A site that mixes hydrophobic side chains, exposed backbone and charged groups poses a chemical problem: a binder must bury the nonpolar surface without leaving polar atoms stranded. The site considered here belongs to a ComF family protein from an unclassified Butyrivibrio, and the binder was a helical miniprotein of 80 residues.

Target sequence: MRRQGTILTGGFGIFRYRSISGSIYRFKYSGRREYADFYAKAARDYLEEIICSMNADAIIPVPMYKKKQRKRGYNQAETFARALGKEFDIPVRNDIVSRVRDTVPMKLLDASQRRSNLKKAFNISKNDVEFKCIILVDDIYTTGSTIDELAREFRRHGVKRVFFVTLAIGQVV

Starting binder: EEEEEEEERFLKLARLANIIADFIFEILLKHELTEEERERLKRLVRGFFRWLMKNLPSISIDEARRRFQEMMERFLRERQ

Structure prediction before any mutation:
């Protein structure tokens, strides 16, 4: 079965979700930039060859729905994406995709429900997207997640290679 | 055709990267490594990825995983 070219070219999470959920929780809900810098530096120290081999034109953080998140501080995916962009000198573009609908928390859905729910949630800018290769960044990846749907939308807009890098990864088959 | 081989190599590398990153960060979180041990770990992992780039796609994911696991287990034994 051909996997490449339909949705995602490839990607990885830095941690298994169940092993580190406490650390991700602190990062996700405390707003600690130190965790994002630590993880990006560790990615530079240990995963540089893989990330550089992607030859990515841009890093795209997955947007959060709640536009009022600015009252709470920031988008965790954007914080991690910017730390990665700094370490690898890759432009971060948070202006291309937006989330326009609040959805049921992803951890409460199975993979099929997650994919269906997220299809209704994103707008991609109609700007001339000239990227051939991008890295999607979020806090966690699971099959059928936000990343899969965004990858599909970017592929429709002409992006040839879509990778992901997340802090954590759940079950991936 | 050359692009297809390159993408197959990247796909295998990405799957292995997840497995490798999980081992590395579990070590970093569970053990208090000295700076010298961190540098040695970094060199071992970079060398392993370079070996992977030369041997993919011919080496299986399972074989690469076993070799990496053995390398990490030896690293942990040698620090004692």
């Amino acid at each position: 079965m051909r996997r490449q070219g339909t949705i995602l070219t490839g990607g990885f999470g830095i941690f298994r979700y169940r092993s580190i959920s406490g650390s991700i929780y602190r990062f996700k809900y405390s707003g600690r930039r130190e965790y994002a810098d630590f993880y990006a530096k560790a990615a530079r120290d240990y995963l540089e060859e893989i990330i550089c081999s992607m030859n990515a034109d841009a890093i795209i953080p997955v947007p959060m729905y709640k536009k009022k998140q600015r009252k709470r501080g920031y988008n965790q995916a954007e914080t991690f994406a910017r730390a990665l962009g700094k370490e690898f000198d890759i432009p971060v573009r948070n202006d291309i995709v937006s989330r326009v609908r609040d959805t049921v928390p992803m951890k409460l859905l199975d993979a099929s429900q997650r994919r269906s729910n997220l299809k209704k949630a994103f707008n991609i800018s109609k700007n001339d997207v000239e990227f051939k290769c991008i890295i999607l960044v979020d806090d966690i990846y699971t099959t059928g997640s936000t990343i899969d749907e965004l990858a599909r939308e970017f592929r429709r807009h002409g992006v040839k290679r879509v990778f992901f890098v997340t802090l954590a990864i759940g079950q991936v088959v | 055709e050359e692009e297809e081989e390159e993408e197959e190599r990247f796909l295998k590398l990405a799957r292995l990267a997840n497995i490798i990153a999980d081992f590395i960060f579990e070590i970093l979180l569970k053990h208090e490594l000295t700076e010298e041990e961190r540098e040695r770990l970094k060199r071992l992992v970079r060398g392993f990825f370079r070996w992977l780039m030369k041997n993919l796609p011919s080496i299986s994911i399972d074989e690469a995983r076993r070799r990496f696991q053995e390398m990490m287990e030896r690293f942990l034994r040698e620090r004692q």

All structures and outcomes below are predictions, with no affinity measurement behind them. Each step made substitutions in the template, the best design so far, and was compared with it. Residues belong to the binder unless marked as the target's.

The first step put glutamate in place of Leu28 and alanine in place of Leu29, both in helix 1. Leu28 had rested against target Tyr46, while Leu29 only grazed target Ile20. The variant was predicted to bind worse and was dropped. Glu28 hydrogen-bonded to the tyrosine, but Ala29 had no lasting contact, and Ala21, Phe25 and Leu41 each lost some packing. The polar bond may not have repaid this looser fit.

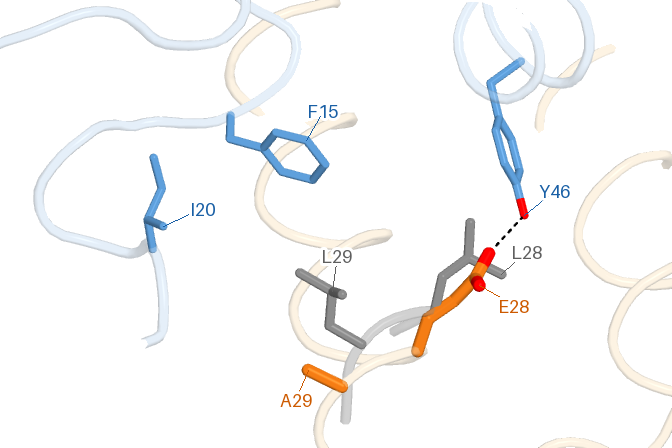
Glutamate in place of Leu28 and alanine in place of Leu29 near target Phe15, Ile20 and Tyr46, with old side chains gray, new ones orange and target residues blue. In every panel, a dashed line is a polar contact in that particular model; the text goes by what most predictions agree on, which may be fewer bonds.

Next came leucine in place of Glu8, which had no stable partner, and valine in place of Phe10, which lay against target Ser53 and Phe163. Predicted affinity was about the same, so the template stayed. Leu8 found no partner either, and Val10 kept the Phe163 contact, suggesting that the phenyl ring had contributed little.

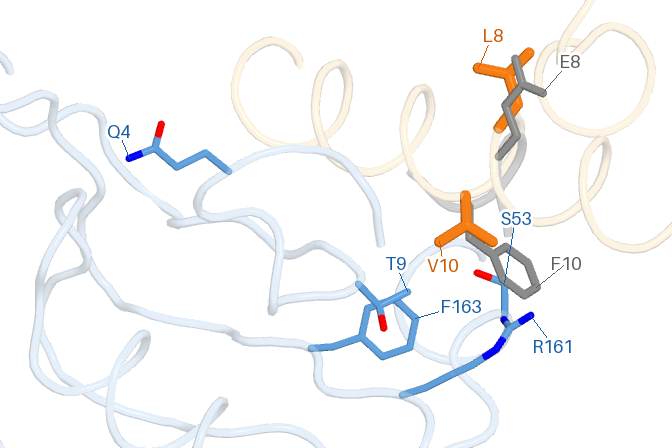
Valine in place of Phe10 and leucine in place of Glu8, with target Thr9, Ser53 and Phe163.

The third step tried lysine in place of both Glu8 and Arg38, a helix 2 residue that merely brushed target Tyr46. The pair was predicted to be neutral and was not kept. Neither lysine engaged the target appreciably, which probably explains why even a charge reversal mattered little.

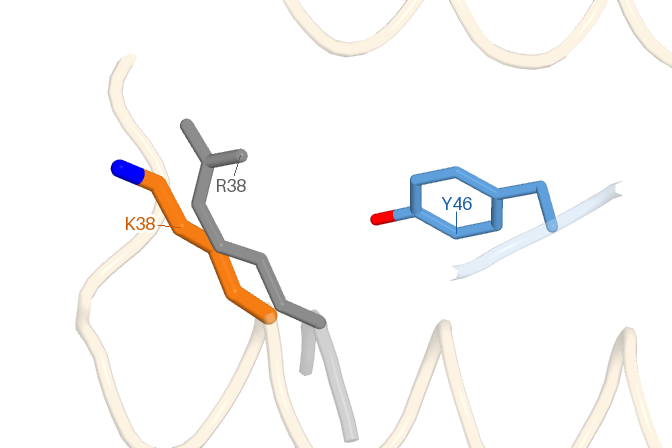
Lysine in place of Arg38, beside target Tyr46.

Asparagine in place of Leu13 was then combined with isoleucine in place of Phe25. Leu13 had contacted target Ile50, and Phe25 had nestled among target Ile14, Phe15 and Ala42. This step was predicted to destabilize the complex and was discarded. Both replacements scarcely reached the target, so lost hydrophobic burial at either position could be responsible.

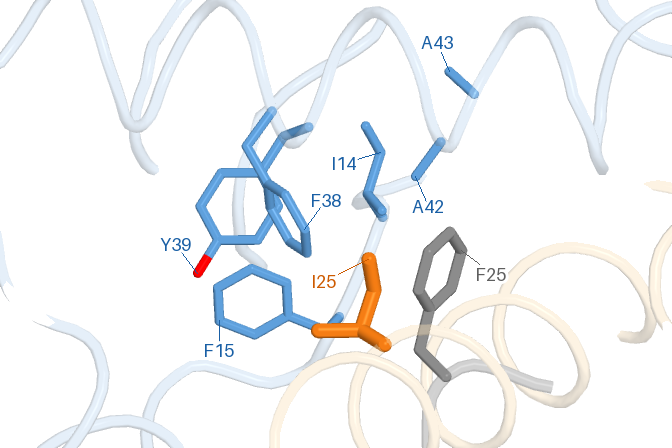
Isoleucine in place of Phe25, with target Ile14, Phe15 and Ala42.

The fifth step placed tyrosine in place of that same Phe25 and valine in place of Leu28, the neighbor of target Tyr46. Predicted affinity was lower, and the template stood. Val28 still met Tyr46, but Tyr25 retained only target Phe15. A hydroxyl may fit poorly in this nonpolar niche, although the shorter valine could share the blame.

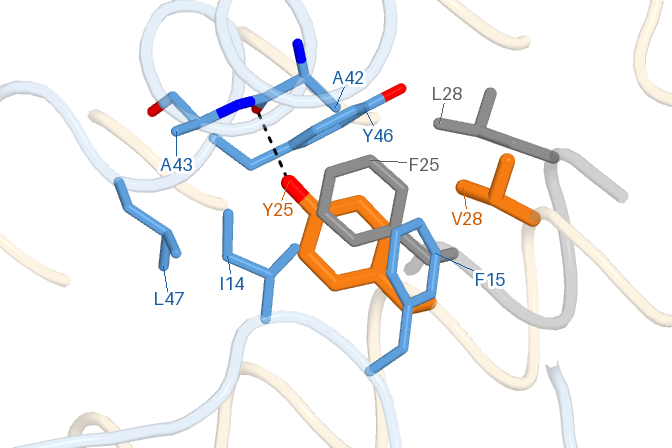
Tyrosine in place of Phe25 and valine in place of Leu28, with target Ile14, Phe15, Ala42 and Tyr46.

Tryptophan in place of Phe10 followed, with threonine in place of Asn18. The old residues had touched target Ser53 and Phe163, and target Phe12, respectively. This design was predicted to bind better and became the template. Trp10 kept those partners and spread onto target Thr9, Ile50 and Met54. Thr18 hydrogen-bonded to the backbone of target Gly13 and leaned on target Ile169. Wider burial and a satisfied backbone group could both have helped.

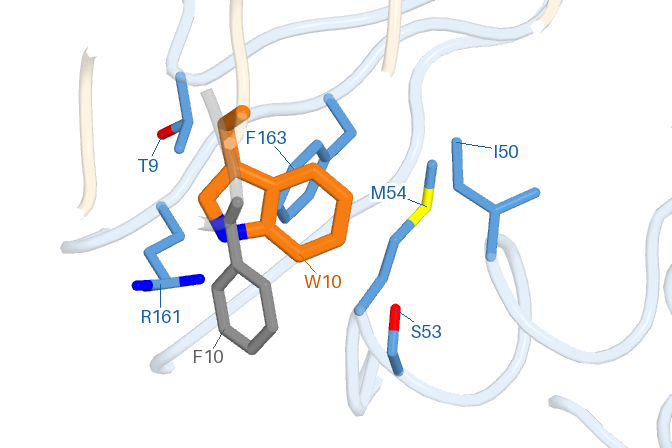
Tryptophan in place of Phe10, with target Thr9, Ile50, Ser53, Met54 and Phe163.

The seventh step introduced glutamate in place of Asp22 and leucine in place of Met53. In the new template, Asp22 hydrogen-bonded to target Ser19 and, backbone to backbone, to target Ile14; Met53 touched target Glu49. Predicted binding hardly moved, and neither substitution was retained. Glu22 formed a salt bridge with target Arg16 instead, while Leu53 met target Glu49 and Ser53, apparently an even exchange.

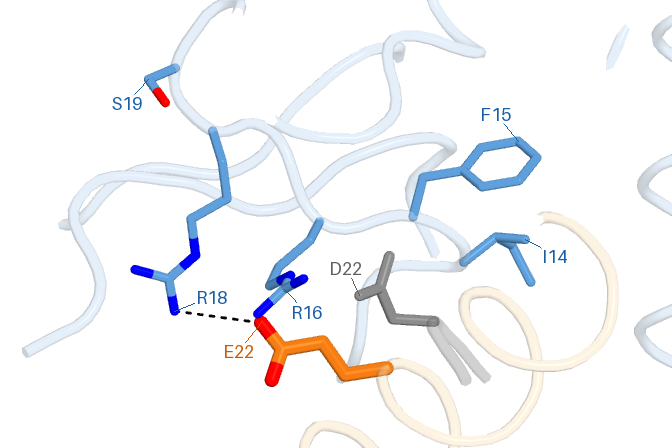
Glutamate in place of Asp22, with target Ile14, Arg16 and Ser19.

Then came methionine in place of Ala21, which faced target Ile14 and Leu47, and isoleucine in place of Lys42, which lay along target Asp45 and Tyr46 and paired with the aspartate's charge. The step was predicted to stabilize the complex, and both substitutions were carried forward. Met21 kept alanine's partners and also reached Tyr46, while Ile42 preserved the packing without the salt bridge. Methionine plausibly filled spare room, and an exposed ion pair is often cheap to lose, but the contributions cannot be separated.

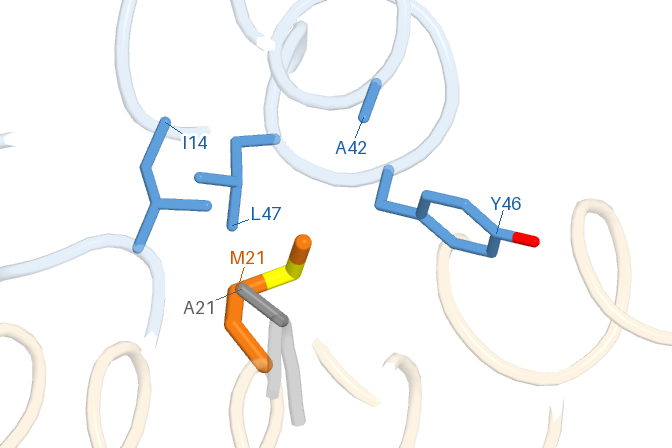
Methionine in place of Ala21, with target Ile14, Tyr46 and Leu47.

The ninth step put threonine in place of Ile24, which bordered target Tyr46, and tryptophan in place of Arg46. That arginine had hydrogen-bonded to the backbone of target Arg44 and Asp45 and formed a salt bridge with target Glu48. The pair was predicted to be strongly deleterious and was rejected. No reliable binding arrangement emerged, leaving no new contacts to inspect. Tryptophan cannot reproduce arginine's charged network, a likely cost, though the more polar threonine may also have hurt.

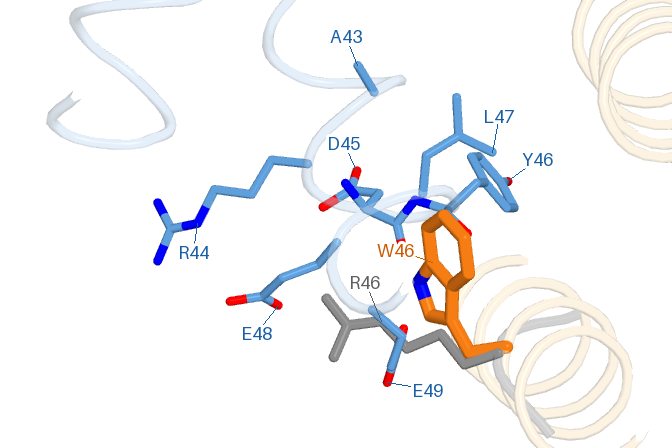
Tryptophan in place of Arg46, overlaid on the template's pose, with target Arg44, Asp45 and Glu48.

Valine in place of Ile24 was next paired with glutamate in place of Leu28. Ile24 packed against target Tyr46, which Leu28 by now only skimmed. Predicted affinity was essentially unchanged, so the template remained. Val24 held the contact, and Glu28 again hydrogen-bonded to the tyrosine. Unlike in the first step, the leucine perhaps had little packing left to lose.

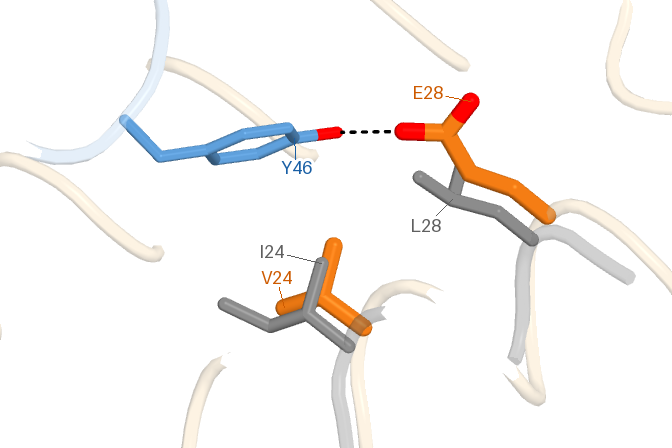
Valine in place of Ile24 and glutamate in place of Leu28, beside target Tyr46.

The eleventh step used methionine in place of Ala14, which sat over target Gly11, and phenylalanine in place of Met21, which touched target Ile14, Tyr46 and Leu47. The variant was predicted to bind about equally well and was set aside. Met14 extended to target Gly10, Ile50 and Met54, and Phe21 added target Ala42 and Ala43. Trp10, however, lost target Ile50, so the gains may partly have displaced existing packing.

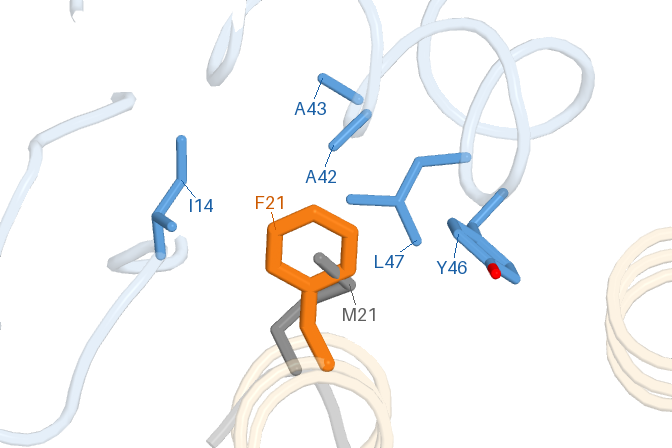
Phenylalanine in place of Met21, with target Ile14, Ala42, Ala43, Tyr46 and Leu47.

Valine in place of Ile24, the residue flanking target Tyr46, was also tried with alanine in place of Leu29, which now touched the target's own Ile24. The predicted effect was neutral, and the template was unchanged. Val24 stayed on the tyrosine while Ala29 lost contact, suggesting that Leu29 was dispensable in this template.

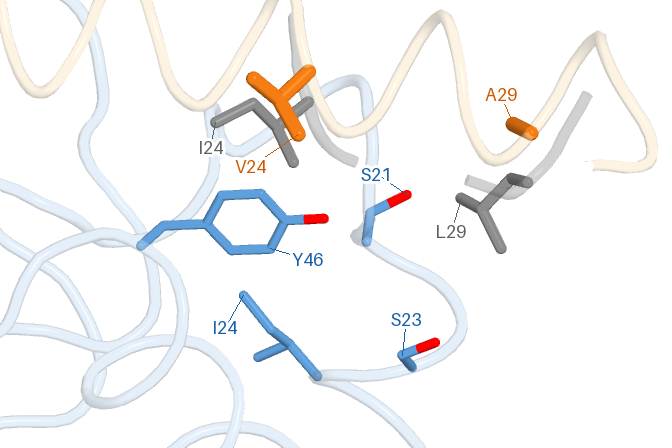
Alanine in place of Leu29 and valine in place of Ile24, with the target's Ser21, Ile24 and Tyr46.

The thirteenth step brought phenylalanine in place of Ile24, again beside target Tyr46, and tyrosine in place of Arg50, the salt-bridge partner of target Glu49. Predicted affinity was far lower, and the variant was abandoned. Phe24 still touched the tyrosine, but Tyr50 hardly reached the glutamate. The lost charge pairing is a plausible cause, though a bulky ring at position 24 cannot be excluded.

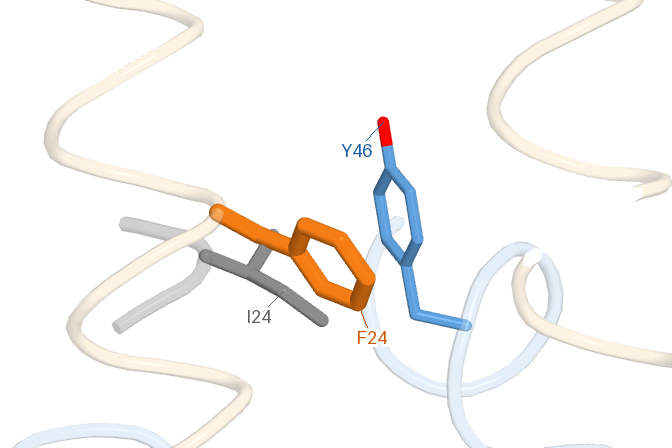
Phenylalanine in place of Ile24, beside target Tyr46.

Leucine was then tested in place of both Glu7, which glanced off target Gln4 and Thr6, and Ile24, on target Tyr46. The step was predicted to leave stability much as it was and was not adopted. Leu7 picked up target Thr9, probably too peripheral to matter, and Leu24 maintained the tyrosine contact.

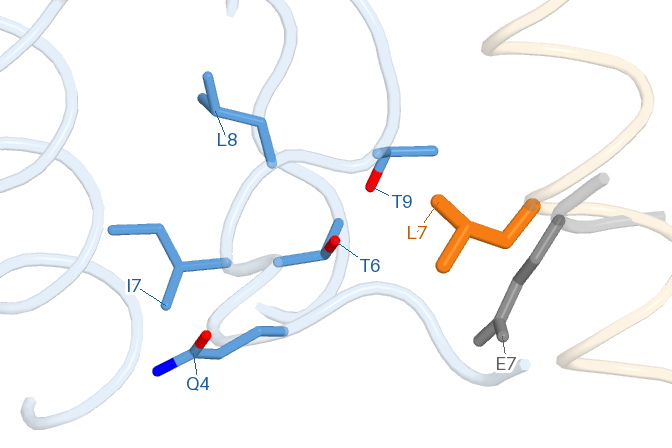
Leucine in place of Glu7, with target Gln4, Thr6 and Thr9.

Another step put asparagine in place of Trp10, which covered target Ile50, Met54 and Phe163, and tyrosine in place of Ala14, over target Gly11. The pair was predicted to be beneficial, and both entered the template. Asn10 made no persistent contact, but Tyr14 took over tryptophan's partners while also covering target Gly10, Gly11 and Phe12. Glycines leave room for a ring to lie flat against a strand, so position 14 may offer the better approach to this patch.

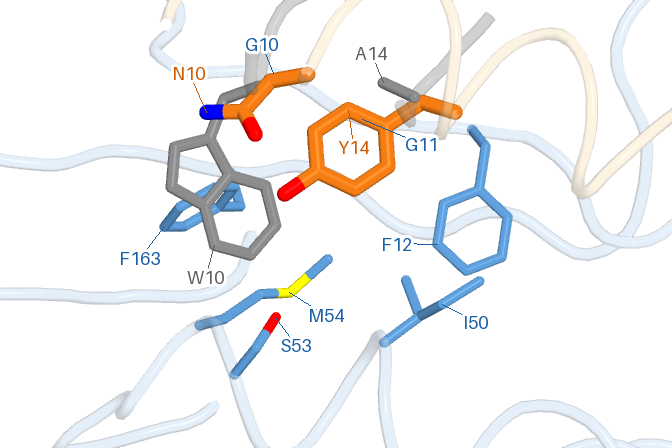
Tyrosine in place of Ala14 and asparagine in place of Trp10, with target Gly10, Gly11, Phe12, Ile50, Met54 and Phe163.

This design was the best overall, predicted to bind far better than the start and with a confidently modelled interface. It carried Asn10, Tyr14, Thr18, Met21 and Ile42.

Final binder: EEEEEEEERNLKLYRLATIIMDFIFEILLKHELTEEERERLIRLVRGFFRWLMKNLPSISIDEARRRFQEMMERFLRERQ

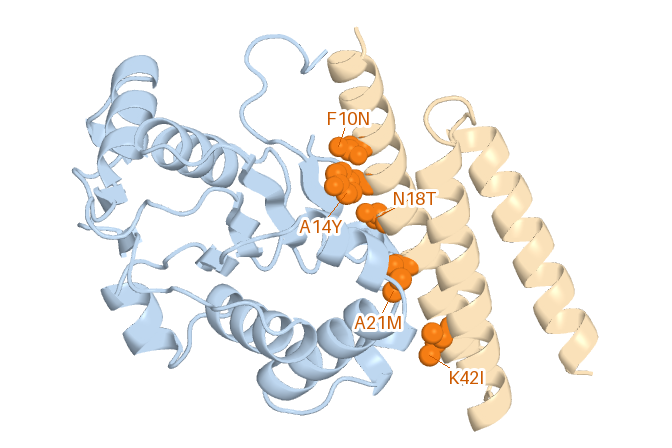
The final complex, with the target pale blue, the binder pale orange and side chains differing from the start as orange spheres.

The predictions favor a large aromatic over the target's Ile50, Met54 and Phe163, best supplied here by Tyr14, with Leu13 alongside. They favor threonine at position 18 against the target backbone, an acid at 22 near target Arg16 and Ser19, and a sizeable hydrophobic residue at 21. Position 25 appears to need phenylalanine, while target Tyr46 suits aliphatic neighbors at 24, 41, 42 and 45, with Phe49 on target Leu47 and Ile50. Arg46 and Arg50 complement target Glu48 and Glu49. Because substitutions came in pairs, the cautions are provisional: avoid aromatics in place of those arginines, shrinking or hydroxylating Phe25, and making position 13 or 24 polar.